# Designing a nanobody against an Aha1-like domain

A glutamine sits in a loop beside a patch of strands, offering an amide that can both give and accept hydrogen bonds. It belongs to our target, an Actinomycetes protein containing an Activator of Hsp90 ATPase homologue 1/2-like C-terminal domain. Every structure and binding outcome here is computed, and none is measured.

Target sequence: MSDQIPSEAPEATMDTAVRVSRQVSHPIDDVWKVLLTDEGTEALLGPGGKLGTKGQGWQADDGTHGVTRSFHAKEQIRFSWHRDQDAPATIVDLELAPVDDNTTKLEIVHDKLPVDADREWLSDRWTKALDRIADDAL

Starting nanobody: EVQLVESGGGVVQPGGSLRLSCVASRIFDDDTFIAWYRQTPGNQRDWLATIYSAGNTFYADSVKGRFTVSRDNAKNTVYLQMNSLRPEDTALYYCRDMLYQYWGQGTLVTVSS

This is the structural model for those sequences.
């Protein structure tokens, strides 16, 4: 006789994504505007990486690449991400939320990671990306 | 299931040109991007070029300026135009659906005098 419930643990106790966030002292309209530019998306993705528009592929100088999936104005940018030409796709969401009229929270959620992903390296990479957006592009 | 079939390989003299085709069994959509690779005996497959759904392209340095990738969505086909071919371009050429990571069976290109 099989069990009546799924074998998986509740979602709240199993977090497979890398998550980093940063607050920036800029209104959400200003942050969003920067994230639509090549300079802003190069700050996000690293040198050579520029999101462009939906469906557009990008390749950064470090060999990472992906496809721009969607833009939800002042809420989210979603793109796929590959470590190199042979690596499988993963999914990255850059999420925006206003904290107040002059402060915006940026959060990167990197999901669909393979079990052997270097999560500390990815966390450091995305933290540095948010720092570049805050310090250099805004 | 996605199937990819490469064609257009053959024997050509140095300096010549060939156009390879990669026909997919599924309709290309907004998420589809296709890459070309090649392989010589005893070596790993080398990435050559990628074309994304928006039509933009990227090339490996070894082929930049000589090879051009293009796509025809109406025919579910990606092309690799190879110009100024050299003996070192002799290889088995593969296309790959980069979303689902499926390979074709390959088409042989031989460049010899």

Numbering runs sequentially along each chain, without an antibody scheme. That glutamine is the target's Q85, and the nanobody's framework residues Y37 and W47 hydrogen-bond to it. CDR2 lies along the target's strand from G55 to Q59, while CDR1 reaches target H65, V67 and R69. All mutations are in the nanobody, and each mutant is compared with the baseline, the best design so far.

## T50D and N56G

How should T50D with N56G rank against the baseline?

Prediction: Far below it, so these mutations are dropped. In CDR2, T50 only grazes target Q59 and Q85, while N56 hydrogen-bonds to the backbone of target G57. The mutant has no reliable modelled pose. An added charge or a floppier loop could be responsible, but we cannot separate them.

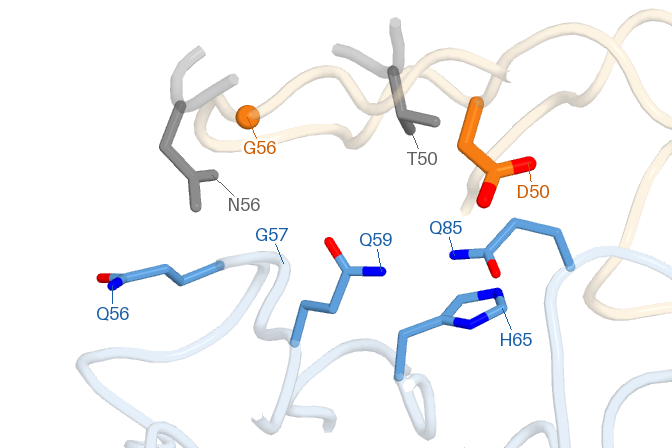
T50D and N56G near target G57, Q59 and Q85, with old side chains gray, new ones orange and target residues blue. Here and below, any dashes link polar atoms that lie close in one sampled model; the description keeps to bonds found in a majority of the models.

## T50Y, A54F and F58S

Should we worry that T50Y, A54F and F58S might harm binding?

Prediction: Yes, binding is expected to worsen greatly. The baseline's A54 makes a backbone-to-backbone hydrogen bond with target G55, and its F58 lies against target G57, W58 and Q59. Adding two rings to CDR2 and removing another leaves no dependable pose, and no single culprit.

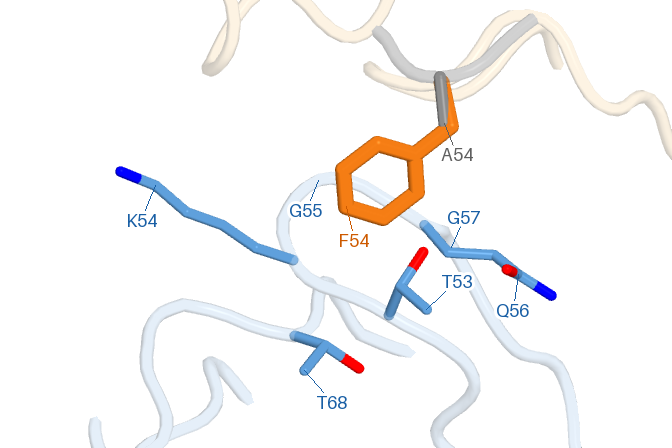
A54F, laid onto the baseline's pose, near target K54, G55 and Q56.

## F33L and Y52H

Is it true that F33L with Y52H leaves binding unaffected?

Prediction: No, modelled binding drops steeply. F33 in CDR1 rests on target H65 and V67. Y52 in CDR2 covers target G57 and V67 and hydrogen-bonds to Q59 and H65. The smaller replacements may leave this surface poorly covered, though the mutant's placement is too uncertain to tell.

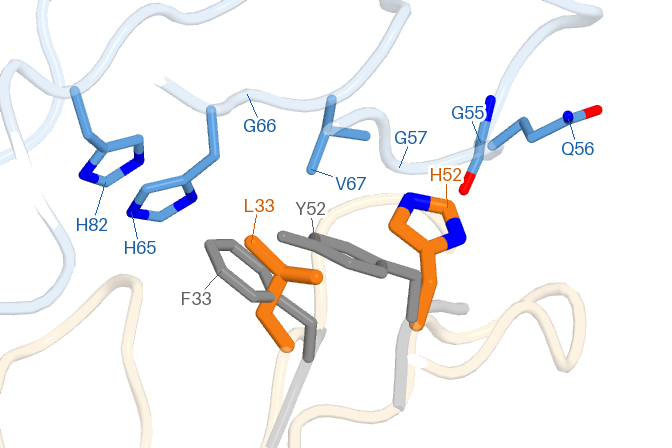
Y52H and F33L, laid onto the baseline's pose, near target G57, H65 and V67.

## A54Y and F58T

Where does A54Y with F58T stand against the baseline?

Prediction: Far below, with no trustworthy pose. Again a ring replaces the alanine beside target G55 and Q56, and again position 58 loses its ring beside target W58. Since both positions change together, we cannot blame bulk at 54.

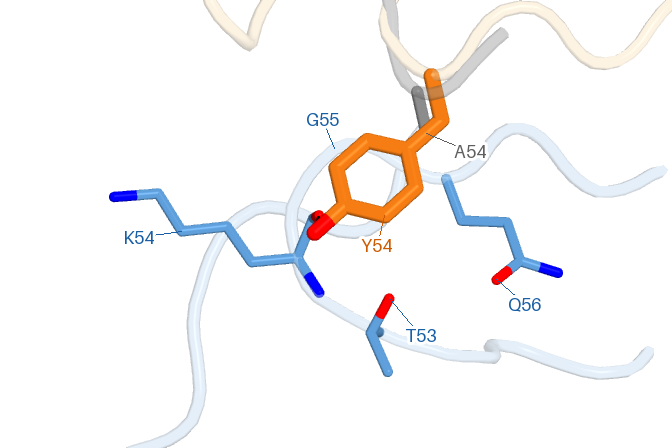
A54Y near target T53, K54, G55 and Q56.

## S53Q, N56S and F58Q

Might S53Q, N56S and F58Q put binding at risk?

Prediction: Yes, computed binding is much weaker. The baseline's S53 and N56 hydrogen-bond to the backbone of target G55 and G57, respectively, and F58 lies further along that strand. All the replacements can form hydrogen bonds, yet no clear pose emerges. Polarity alone seems insufficient.

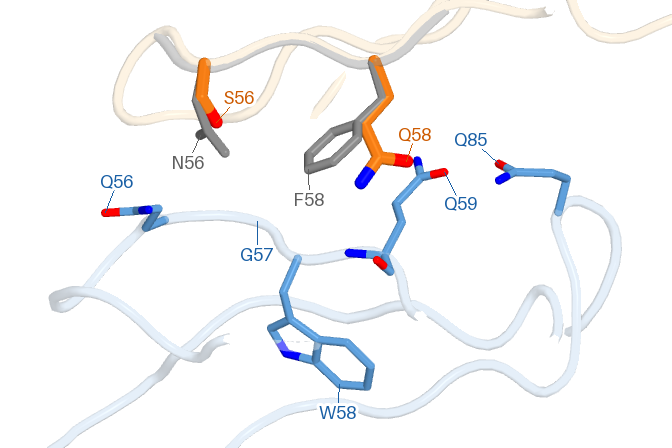
F58Q and N56S, laid onto the baseline's pose, near target G57, W58 and Q59.

## F58L

Does F58L alone leave binding as it is?

Prediction: No, expected binding falls sharply and the pose becomes uncertain. Leucine keeps the hydrophobic character but replaces the flat ring against target G57, W58 and Q59 with a shorter, branched group. We can infer that, in this baseline, shape or reach matters beyond hydrophobicity.

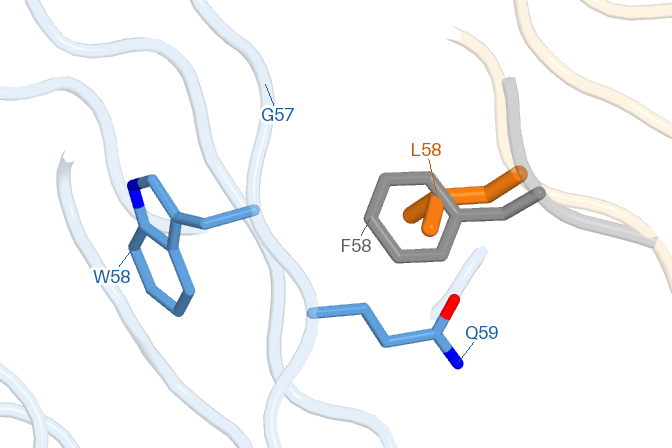
F58L near target G57, W58 and Q59.

## N56H

How should N56H rank?

Prediction: Far below the baseline, without a credible pose. Asparagine hydrogen-bonds to the backbone of target G57. Histidine can make such bonds too, but its ring is bulkier and places the polar atoms differently. This position plausibly needs a precise fit.

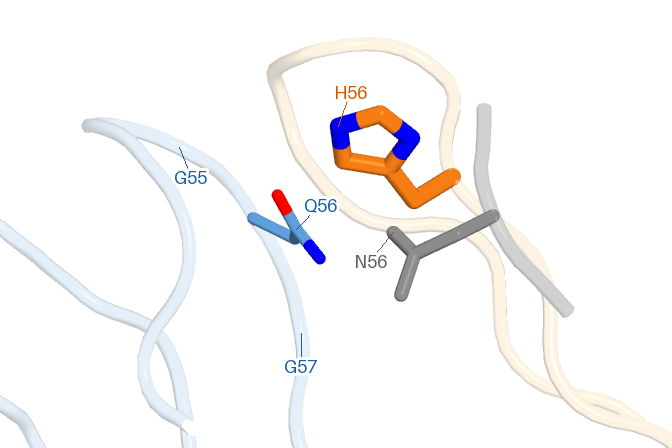
N56H near target G55, Q56 and G57.

## Y52W

Is Y52W a cause for concern?

Prediction: Yes, binding is predicted to suffer greatly, and the nanobody cannot be placed reliably. Tryptophan is larger and lacks tyrosine's hydroxyl, so it may neither fit over target G57 and V67 nor reproduce the bonds to Q59 and H65. The starting design remains our baseline.

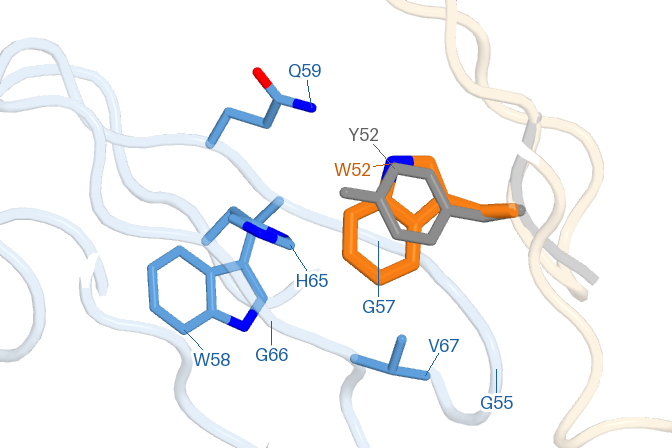
Y52W, laid onto the baseline's pose, near target G57, Q59, H65 and V67.

## D31F and A54L

Would D31F with A54L leave binding unchanged?

Prediction: No, modelled binding rises, and this mutant becomes the baseline. In CDR1, D31 trades a salt bridge with target R69 for a ring touching target M1, K54, G55 and R69. Lysine and arginine have long aliphatic stems on which a ring can rest.

L54 keeps alanine's contact with target G55 and Q56 but loses the backbone hydrogen bond. Elsewhere, the nanobody's Y52 settles against target Q59, and its R96 loses a salt bridge to target D86. Added nonpolar contact may outweigh the losses, though neither mutation earns the credit alone.

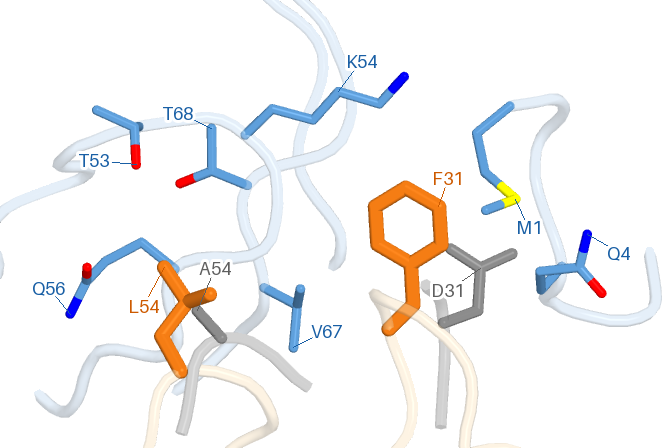
D31F and A54L near target M1, K54, Q56 and V67.

## L99E

Where does L99E fall relative to this baseline?

Prediction: Above it, and the mutation is carried forward. L99 in CDR3 only brushes target Q4, P6 and R69, and E99 only brushes R69. A negative charge near that arginine may help, although no salt bridge appears in this model. The nanobody's F31 also gains contact with target V67, and its F33 with target H82.

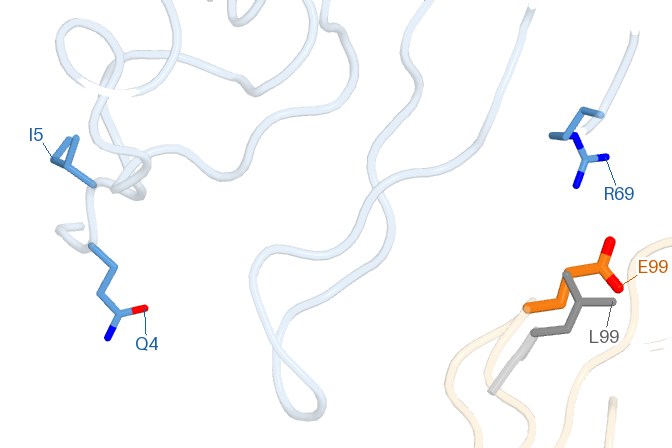
L99E near target Q4, I5 and R69.

## F33I

Should we fear for binding with F33I?

Prediction: Yes, computed binding weakens, so F33 stays. Its ring spans target H65, V67 and H82, whereas isoleucine reaches only V67. The nanobody's Y52 also loses target Q59, and its F31 loses target G55. New hydrogen bonds from T50 to target Q85 and from R96 to the backbone of target D86 apparently do not compensate.

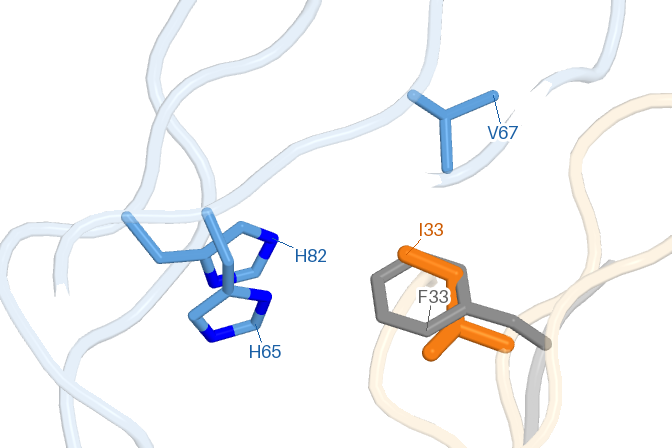
F33I near target H65, V67 and H82.

## M98K

Is binding indifferent to M98K?

Prediction: No, it is expected to drop, and the baseline stands. M98 in CDR3 scarcely meets target H65, H82 and Q85. Lysine hydrogen-bonds to H65 and Q85, and the nanobody's R96 gains a bond to the Q85 backbone. However, its Y52 loses the bonds to target Q59 and H65. In this setting, lysine may be competing with the tyrosine for H65.

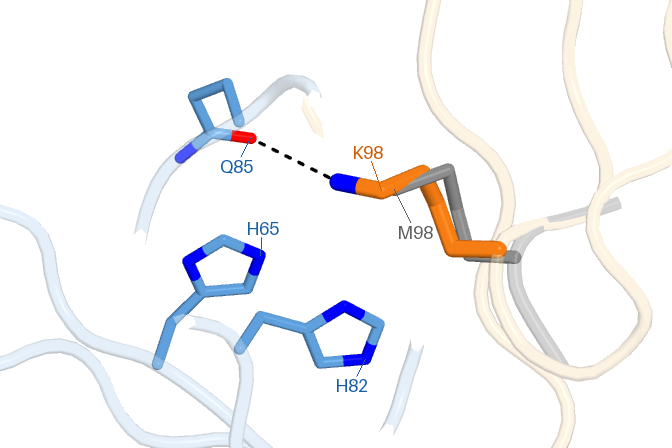
M98K near target H65, H82 and Q85.

## F31Y, F58M and E99D

How do F31Y, F58M and E99D together compare with the baseline?

Prediction: They rank far below it and are discarded. Y31 adds a hydrogen bond to the backbone of target R69 but loses G55, and D99 forms a salt bridge with R69. M58 keeps target Q59 but loses W58, while the nanobody's Y52 lets go of Q59. With gains and losses mixed, the contacts do not explain so large a fall.

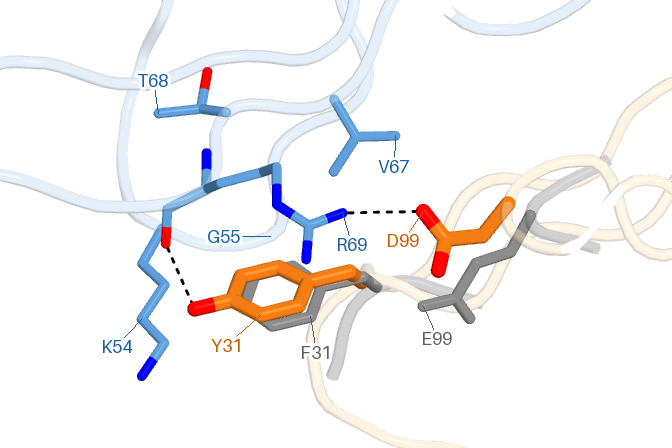
F31Y and E99D near target K54, V67 and R69.

## F31I, R96L and Q101M

Could F31I, R96L and Q101M damage binding?

Prediction: Yes, modelled binding is far worse, with no settled pose. The baseline's F31 covers target K54, G55, V67 and R69. In CDR3, R96 lies just within reach of target Q85 and D86, and Q101 rests on target P88. Losing the ring or the polar groups could each matter.

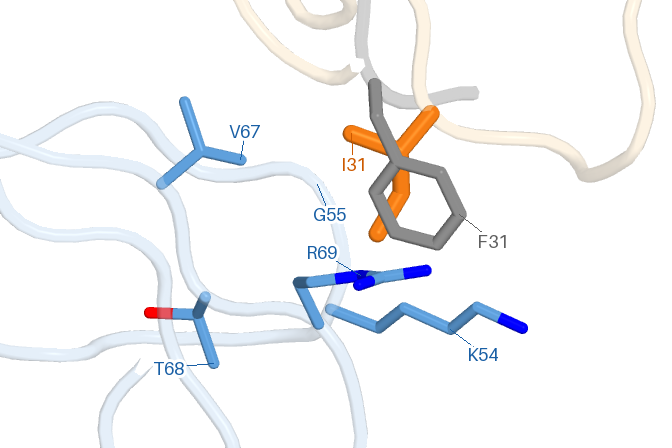
F31I near target K54, G55, V67 and R69.

## Y52F and N56Q

Is it true that Y52F with N56Q makes no difference?

Prediction: No, expected binding falls a long way, and we keep the baseline. F52 still covers target G57 and V67, but loses contact with Q59 and the hydrogen bonds to Q59 and H65. The new glutamine keeps the bond to the target's G57 backbone and also touches the target's Q56. The missing hydroxyl is the likelier cause, though it is not isolated.

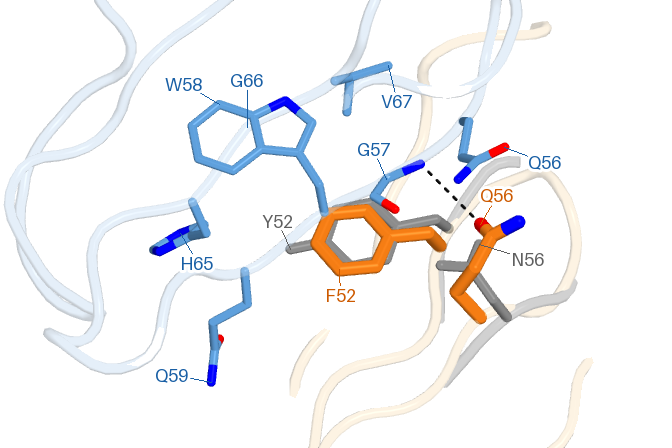
Y52F and N56Q near target G57, Q59, H65 and V67.

## S53P, F58R and M98K

How should S53P, F58R and M98K together rank?

Prediction: Above the baseline, and all are kept. P53 exchanges serine's hydrogen bond to the target G55 backbone for close contact with G55 and V67, and may stiffen CDR2. R58 lies against target Q59 but loses W58. K98 bonds to the backbone of target Q85.

The nanobody's Y52 loses target Q59 but keeps H65 and, like T50, gains a bond to target Q85. M98K alone lowers predicted binding, so context seems to matter: here lysine leaves H65 to the tyrosine. No single mutation can claim the gain.

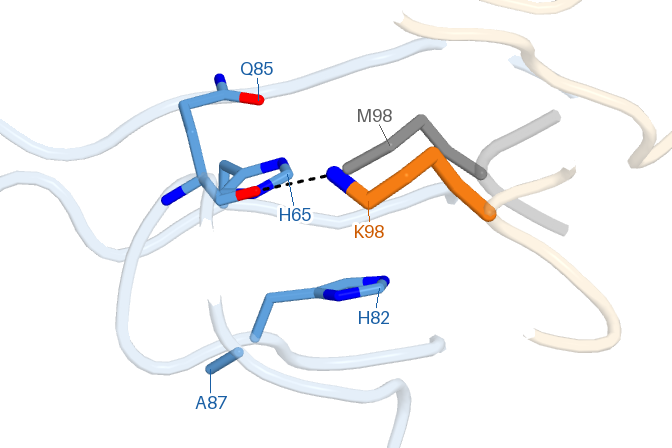
M98K near target H65, H82, Q85 and A87.

## What this target wants

The best design carries D31F, S53P, A54L, F58R, M98K and L99E. Its predicted binding is far better than the starting design's, and its modelled interface is confident.

Final nanobody: EVQLVESGGGVVQPGGSLRLSCVASRIFDDFTFIAWYRQTPGNQRDWLATIYPLGNTRYADSVKGRFTVSRDNAKNTVYLQMNSLRPEDTALYYCRDKEYQYWGQGTLVTVSS

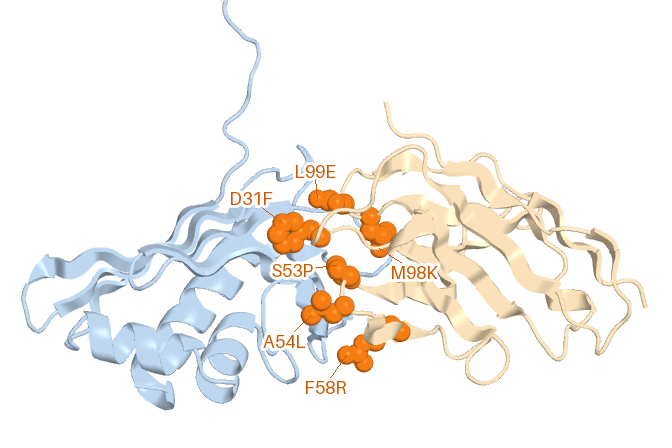
The final complex, with the target pale blue, the nanobody pale orange and side chains that differ from the start as orange spheres.

The predictions favor aromatic rings in the middle of the site: F33 across target H65, V67 and H82, and Y52 over target G57, hydrogen-bonded to H65. They also favor keeping N56 against the target's G57 backbone. F31, P53 and L54, each introduced alongside other mutations, supply nonpolar cover around target K54, G55, Q56 and V67.

Around this core, the favored design is polar. Its Y37, W47, T50, Y52 and K98 hydrogen-bond to target Q85, and its R96 to the backbone of target D86. Its acidic D30 and E99 form salt bridges with target K54 and R69, respectively. Position 58, beside target Q59, works with phenylalanine or, in the final combination, arginine.

The predictions argue against isoleucine at 33, tryptophan at 52, histidine at 56 and leucine at 58, each unfavorable on its own. They also warn against adding polar contacts at the cost of the bond between the nanobody's Y52 and target H65.